The target is a DUF402 domain-containing protein from Nocardia, and the sequence used may be a single domain of it. Its site consists mainly of two strands and nearby loops, which offer backbone hydrogen bonds alongside aromatic and aliphatic side chains.

Target sequence: PPHPFGHIPGRAGTDGVGSSVLQLYRAGDAHSVWAFFRRGRLDHWYINFERPYRRGDTYFDTDDHGLDIVLRDGEWQWKDLDDVAGQVDSGRLTPAEADMVWAEAERVASALDRGDCWWLSRWQGWSPELRYSHRIVFGPS

Starting design, an 80-residue minibinder: QLPDYFAMPIDFKDGKNVRFEIDDEEVKYLKKLIERAKEKGNKEALKALEEILKIAEKEGSVTAKQAMKLFRAIQSVVSQ

A model of the two together, with the target as the first chain:
Amino acid sequence: PPHPFGHIPGRAGTDGVGSSVLQLYRAGDAHSVWAFFRRGRLDHWYINFERPYRRGDTYFDTDDHGLDIVLRDGEWQWKDLDDVAGQVDSGRLTPAEADMVWAEAERVASALDRGDCWWLSRWQGWSPELRYSHRIVFGPS
Amino acid sequence: QLPDYFAMPIDFKDGKNVRFEIDDEEVKYLKKLIERAKEKGNKEALKALEEILKIAEKEGSVTAKQAMKLFRAIQSVVSQ
């Protein structure tokens, strides 16, 4: 699909009204952080773990996301644990790439346990408002 | 300081034709990225960043595809 956001992981059911997503990316990380809102209230965080960049990649969402963390009500859990091994078995990931995915995932899980995730200081209290929707915000973290 | 994060808040009531506004503060950071790409000789990132700068200055917004191109360029520049 031409839109990188045509497929939104972790979304269960939709009413279309009052649904918003905050998508956060930090250069140098092998994960992205998505916050899902329903009726203006934070429902959960979804952390996507991406394969390492390969020369020639053109889209952010051109690869399969086989491993995710869901953070809800202050507690986190793995999602789709088997997908990384399946991607190695099918040849979509090398074993070295799979190791890098797990290393990043373990680093984020550790940060979640410590409560020091990079996105929390700026975005923990964020809520959807019209003036922030459909706007790119970037700068130093 | 070089920018190192990228946020895209989306309200899905507007559907597929979302354009992302880029205001003056983000243009300021885009220019810093351009200077770093020039400094490091990163011609591919430089070309992408200059294209996005022109669109931002002309239209004030970018498509989702252009936003991802921008993010890829940021990743390239920051990783140097």

No binding experiment underlies what follows; structures and outcomes alike are computed predictions.

In the starting model, the binder's first strand, Asp4 to Asp11, pairs with target Val21, Gln23, Tyr25 and Ala27 on one side and with target His134, Val137 and Gly139 on the other. The following loop runs along target His134 to Ile136, the first helix meets target Phe138, and the third helix covers target Tyr25, Ala27 and Phe138. Every swap is in the binder, and each mutant is made from and compared with the working design, the best one so far.

Tyr29Asn is predicted to leave binding about unchanged. In the first helix, the tyrosine rests against target Phe138; asparagine still touches that residue and adds a hydrogen bond to its backbone, which may offset the loss of the ring. The swap is not kept.

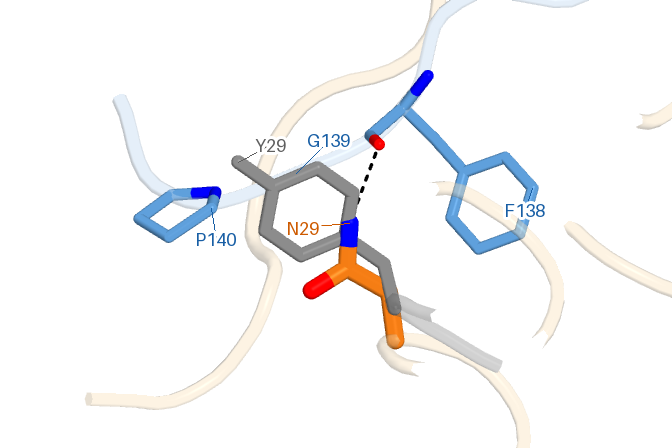
Tyr29Asn, with the old side chain in gray, the new one in orange, and target Phe138, Gly139 and Pro140 in blue. Here and below, any dashes link polar atoms that lie close in one sampled model; some don't hold up in repeat predictions, and the text doesn't count them.

Ala7Arg is predicted to impair binding severely. The alanine lies in the first strand, touching target Trp123 and pairing with the backbone of target Val137. The mutant cannot be placed reliably, so its contacts are unknown, but a long, charged side chain probably does not fit where a methyl group sat.

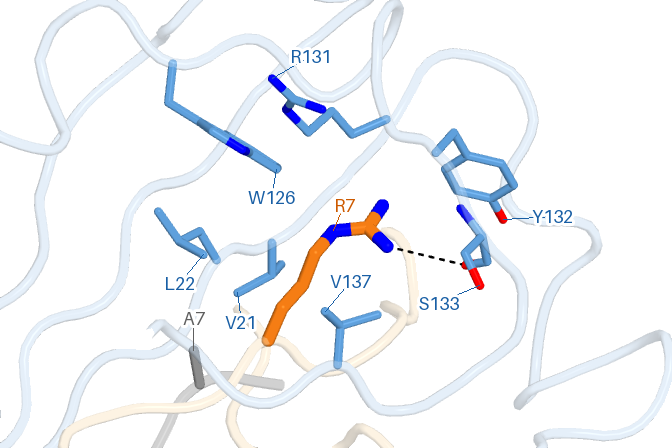
Ala7Arg with target Leu22, Trp126, Tyr132 and Val137.

For Pro9Ser/Phe20Tyr, predicted binding stays much the same. The strand proline touches target Leu22, Trp126, Tyr132 and Ser133; serine retains the Trp126 contact and adds hydrogen bonds to the target backbone at Tyr132, His134 and Arg135. In the loop, tyrosine covers target His134 to Ile136 as phenylalanine did. Polar bonds may be compensating for lost packing, and neither swap is retained.

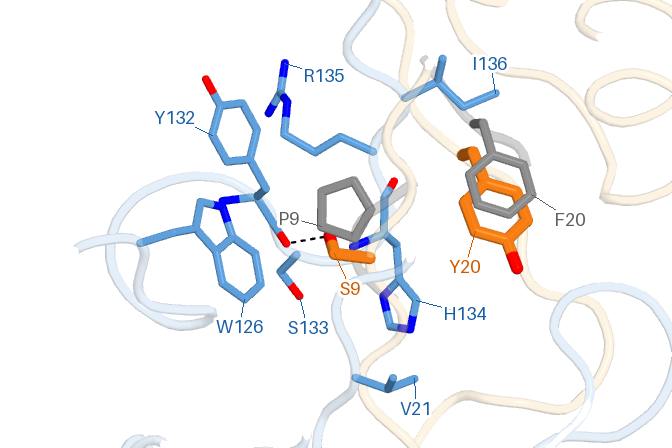
Pro9Ser/Phe20Tyr with target Trp126 and Tyr132 through Ile136.

The mutant Phe6Asp/Phe12Asp is predicted to impair binding greatly. Binder Phe6 sits among target Tyr25, Ile136 and Phe138, while binder Phe12, just past the strand, meets target Ile8 and Val21. No dependable complex emerges. Burying carboxylates against these nonpolar surfaces is likely to be costly, though the two effects cannot be separated.

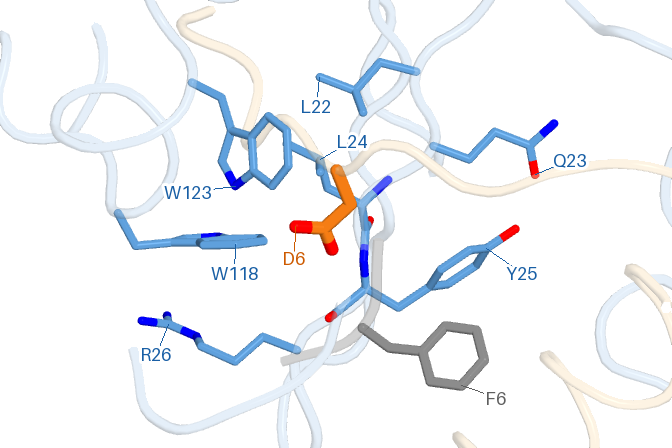
Phe6Asp, overlaid on the earlier design's pose, with target Leu22 through Arg26, Trp118 and Trp123.

Glu21Thr/Glu26Met is predicted to impair binding. Binder Glu21, in the loop, forms a salt bridge with target Arg135, and binder Glu26, in the first helix, lies along target Ile136 to Phe138. Removing two acids near the arginine could be responsible, but the mutant's position is too uncertain to tell.

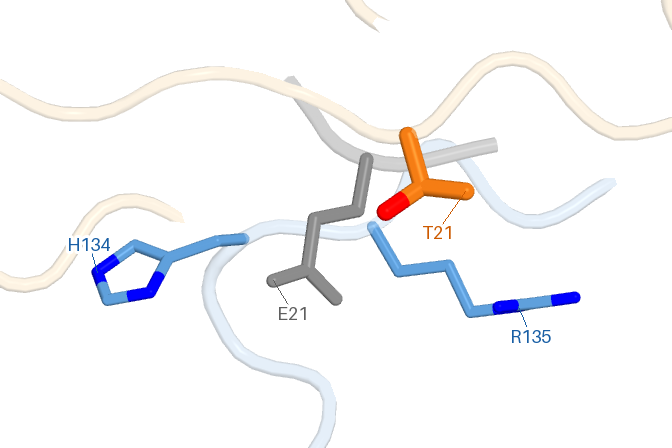
Glu21Thr beside target His134 and Arg135.

Together, Leu2Val/Tyr29Arg are predicted to impair binding sharply. Binder Leu2 only grazes target Pro140, whereas binder Tyr29 leans on target Phe138. Since asparagine is tolerated at position 29, loss of the ring alone is an unlikely cause. Arginine's charge or length may matter, as may the valine; there is no trustworthy model to decide between them.

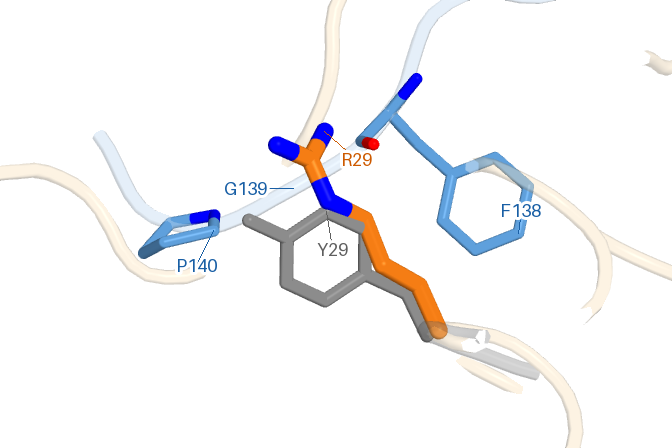
Tyr29Arg, superimposed on the earlier design's pose, with target Phe138, Gly139 and Pro140.

A large impairment of binding is predicted for Tyr5Arg. This strand tyrosine nestles among target Arg26, Arg122, Trp123 and Gly139 to Ser141, and hydrogen-bonds to target Arg122. The mutant has no well-defined placement, plausibly because it trades a fitted ring for a positive charge beside two target arginines.

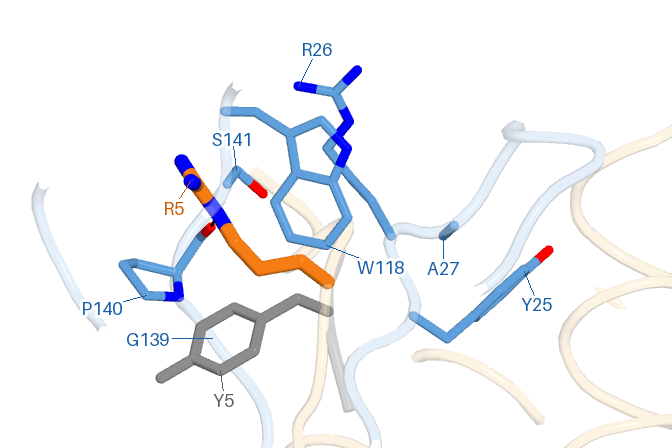
Tyr5Arg with target Arg26, Trp118 and Gly139 through Ser141.

Leu2Arg is predicted to impair binding. The leucine, near the binder's N terminus, makes only glancing contact with target Pro140, and the mutant cannot be positioned with confidence. The contacts do not explain this result.

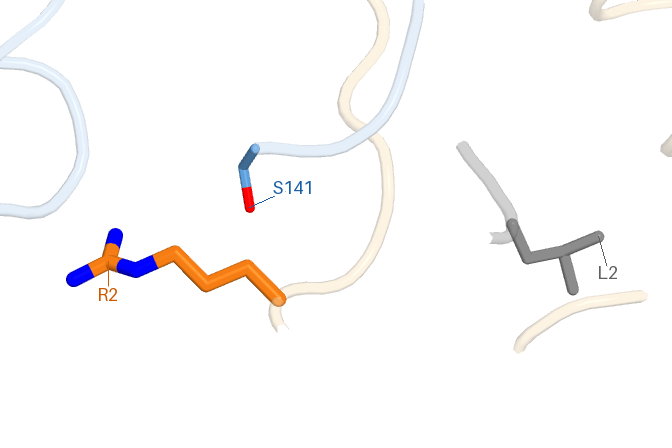
Leu2Arg, laid onto the earlier design's pose, with target Ser141.

The paired swaps Phe20Ser/Glu26Tyr are predicted to impair binding. Binder Phe20 spans target His134 to Ile136, and binder Glu26 continues along target Ile136 to Phe138. The mutant's contacts cannot be reliably assigned. Serine may leave bare a surface that either phenylalanine or tyrosine covers, or a ring at position 26 may crowd the helix against the target. The starting sequence remains the working design.

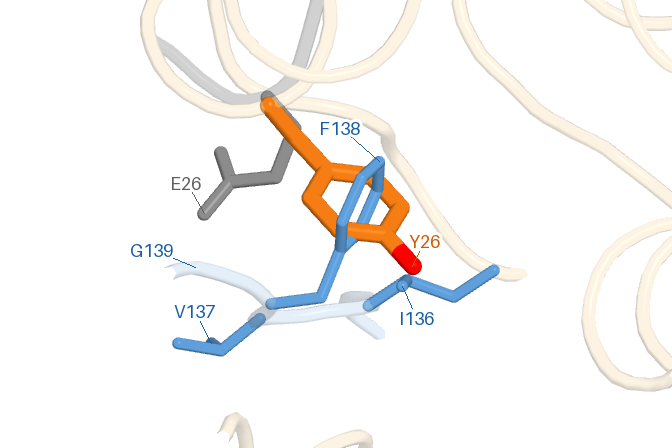
Glu26Tyr, overlaid on the earlier design's pose, with target Ile136 through Gly139.

Phe6Met is predicted to improve binding. Methionine preserves the backbone pairing with target Tyr25 and the contacts with target Tyr25, Ile136 and Phe138. Elsewhere, binder Ile10 gains target Gln23, while binder Met8 and Ala64 lose target Phe5. With the partners at position 6 unchanged, one inference is that a flexible nonpolar chain fits among them more easily than a rigid ring. This mutant becomes the working design.

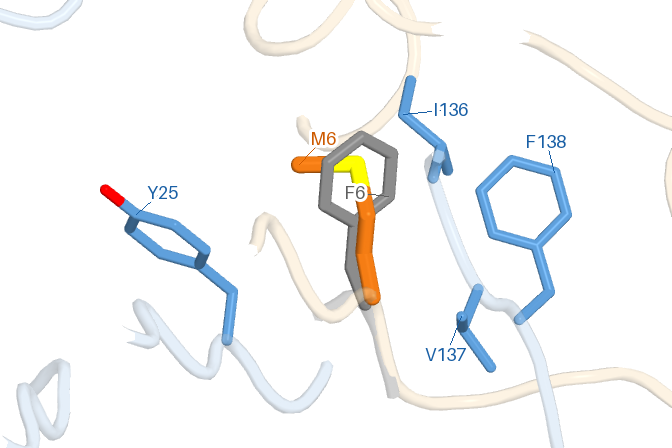
Phe6Met with target Tyr25, Ile136, Val137 and Phe138.

With Met8Phe/Asp11Asn, binding is predicted to improve. The methionine side chain, in the middle of the strand, touches only target Tyr25; phenylalanine also reaches target Gln23, Phe60 and Ile136. At the strand's end, asparagine keeps the backbone hydrogen bond to target His134 and now lies against that residue too. Fuller nonpolar packing is a plausible cause, though neither swap is tested alone. Both join Met6 in the working design.

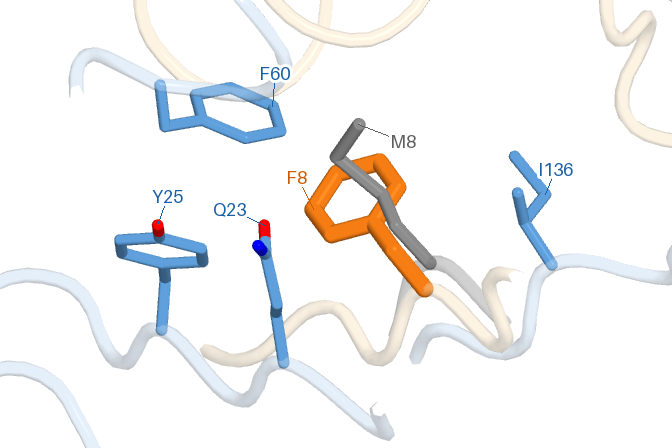
Met8Phe with target Gln23, Tyr25, Phe60 and Ile136.

Tyr5His/Phe8Tyr is predicted to impair binding markedly. Histidine makes new hydrogen bonds to target Trp123 and Gly139, but gives up the tyrosine's bond to target Arg122 and its contacts with target Pro140 and Ser141. At position 8, tyrosine keeps target Ile136 and picks up target Phe5, yet its side chain leaves target Gln23, Tyr25 and Phe60. The smaller ring at position 5, a hydroxyl in the largely nonpolar surroundings of position 8, or both could account for the loss.

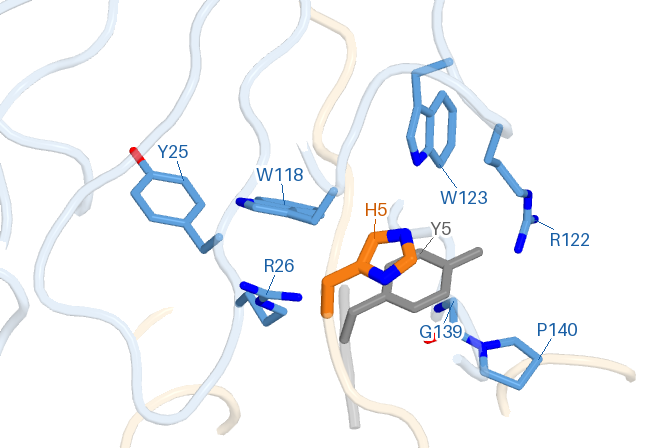
Tyr5His with target Arg26, Trp118, Arg122, Trp123 and Gly139.

Phe71Leu, in the third helix, is predicted to impair binding substantially. The phenylalanine stretches across target Tyr25, Arg26 and Ala27, whereas leucine reaches only Tyr25. Nonpolar character alone seems insufficient here; the broad, flat ring is probably needed to cover this stretch of the target.

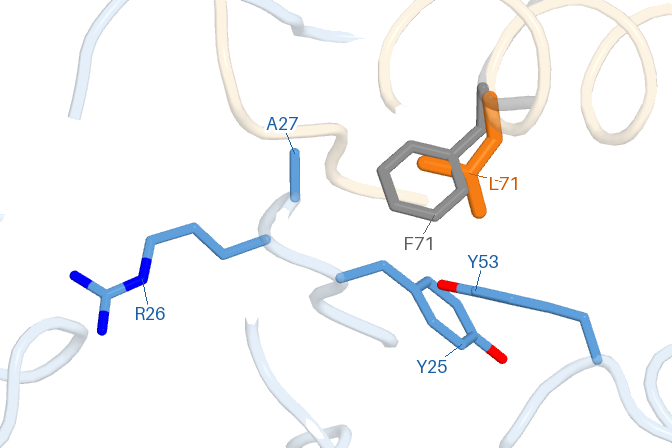
Phe71Leu with target Tyr25, Arg26, Ala27 and Tyr53.

The mutant Phe8Ile/Glu26Asp is predicted to improve binding. Isoleucine holds the backbone pairing with target Gln23 and still touches target Tyr25 and Ile136, but its side chain no longer meets Gln23 or Phe60. Binder Lys16 and Val18 now reach target Phe60, and binder Phe12 reaches target Tyr59. Aspartate keeps target Phe138 while losing target Val137 and the salt bridge that the glutamate has by this stage formed with target Arg135. A compact, beta-branched residue suits a strand and may let the adjoining loop settle closer, although the shorter acid could equally contribute. Both swaps pass into the working design.

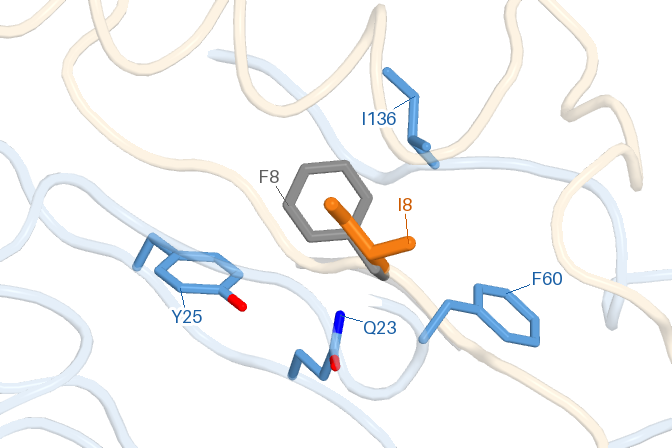
Phe8Ile with target Gln23, Tyr25, Phe60 and Ile136.

For Glu21Ile/Phe71Leu, the prediction is severely impaired binding. Position 21 keeps its backbone pairing with target His134, while leucine again loses target Arg26 and Ala27. Binder Ile10 also exchanges its packing against target Val21, Tyr59 and Phe60 for target Phe5 and Gln23. Given its earlier effect alone, the leucine probably contributes, but this pair does not reveal the isoleucine's share.

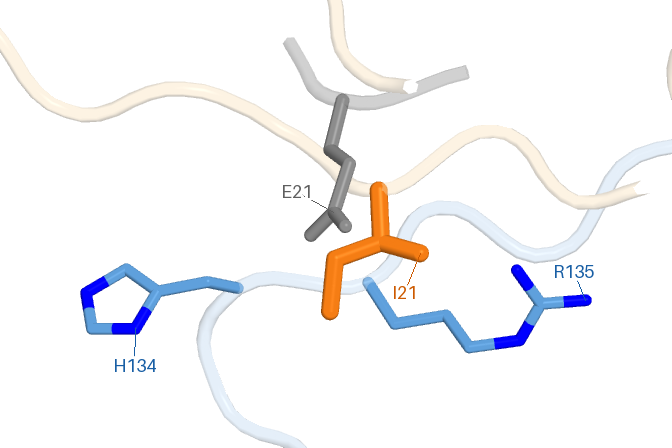
Glu21Ile with target His134 and Arg135.

Pro9Ile/Arg72Ala is predicted to impair binding greatly. In the working design, the proline touches only target Arg135; isoleucine adds target Trp126 and a backbone pairing with Arg135. In the third helix, alanine meets target Thr58 and Tyr59 in place of the arginine's contact with target Arg55. Meanwhile, binder Ile10 loses target Tyr59 and Phe60, so the local gains may come at the expense of neighboring packing. The cost cannot be assigned to either swap.

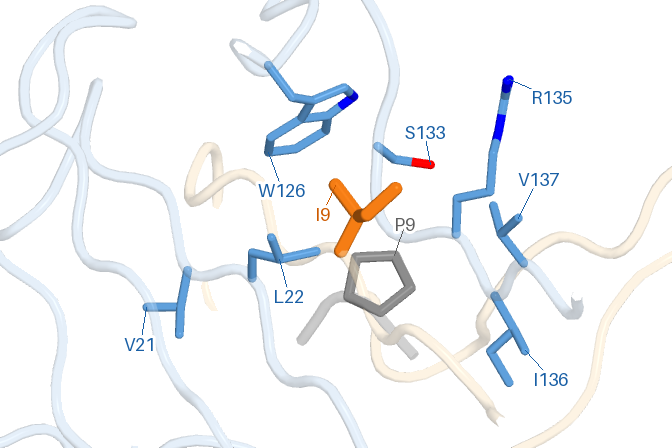
Pro9Ile with target Leu22, Trp126, Ser133 and Arg135.

Combining Glu21Ile/Tyr29Asn is predicted to impair binding. The backbone pairing of position 21 with target His134 persists. Asparagine again hydrogen-bonds to the backbone of target Phe138, but lacks the contacts with target Gly139 and Pro140 that the tyrosine now makes. Binder Ile10, Lys16 and Val18 all part from target Phe60. The neutral result for Tyr29Asn alone points toward the isoleucine, although that result comes from the starting sequence.

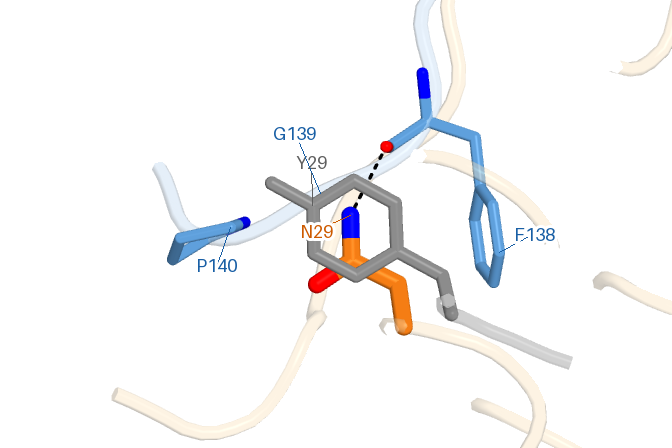
Tyr29Asn with target Phe138, Gly139 and Pro140.

On its own, Glu21Ile is predicted to impair binding sharply. Both residues make the same backbone pairing with target His134, so the direct contacts offer no explanation. Farther away, binder Ile10 and Val18 lose target Phe60, and binder Phe12 loses target Tyr59. A beta-branched residue may reshape the loop, or the negative charge may be useful near target Arg135 even without a salt bridge. Either reading also fits the earlier mutant containing threonine here.

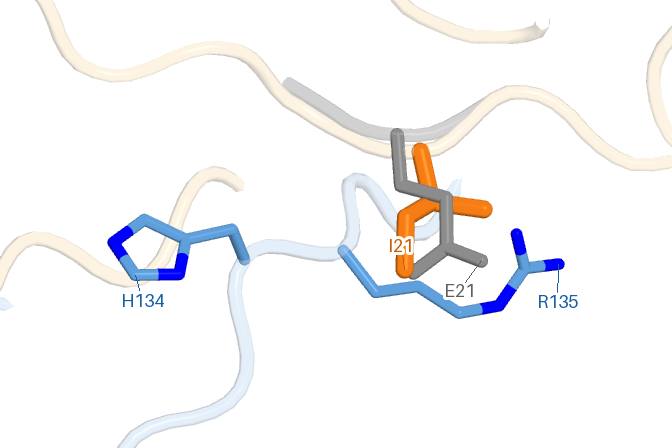
Glu21Ile beside target His134 and Arg135.

The best design overall carries Phe6Met/Met8Ile/Asp11Asn/Glu26Asp relative to the start. Together these swaps are predicted to improve binding greatly, and the interface is modelled with confidence.

Final design: QLPDYMAIPINFKDGKNVRFEIDDEDVKYLKKLIERAKEKGNKEALKALEEILKIAEKEGSVTAKQAMKLFRAIQSVVSQ

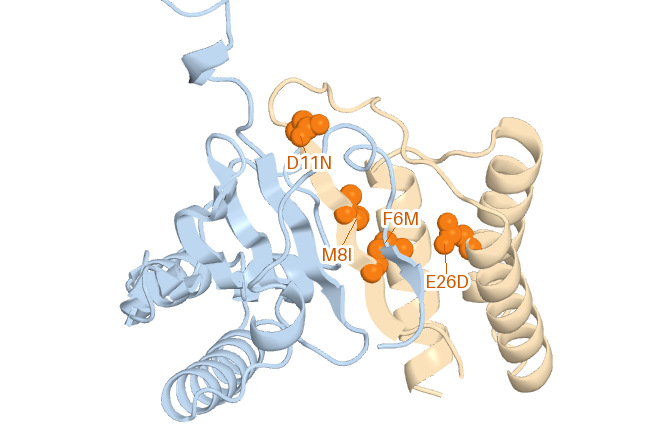
The whole final complex, with the target in pale blue, the binder in pale orange, and the side chains that differ from the start as orange spheres.

For this target, the predictions favor a binder whose residues 4 to 12 pair along target Ser19 to Ala27 on one side and with target Val137 and Gly139 on the other. Within that segment, they favor tyrosine at 5 beside target Trp123, a small residue at 7, and nonpolar side chains at 6, 8, 10 and 12. Methionine is preferred to phenylalanine at 6; isoleucine at 8, asparagine at 11 and aspartate at 26 are supported only as members of paired swaps. Beyond the strand, the favored binder has an aromatic ring at 20 over target His134 to Ile136, glutamate at 21, and phenylalanine at 71 across target Tyr25 to Ala27. Its helices surround target Phe138, and its residues 10 to 18 stay in touch with target Tyr59 and Phe60. The predictions argue against arginine at 2, 5 or 7, isoleucine at 21 and leucine at 71 and, from a paired swap, against acids at the nonpolar positions 6 and 12.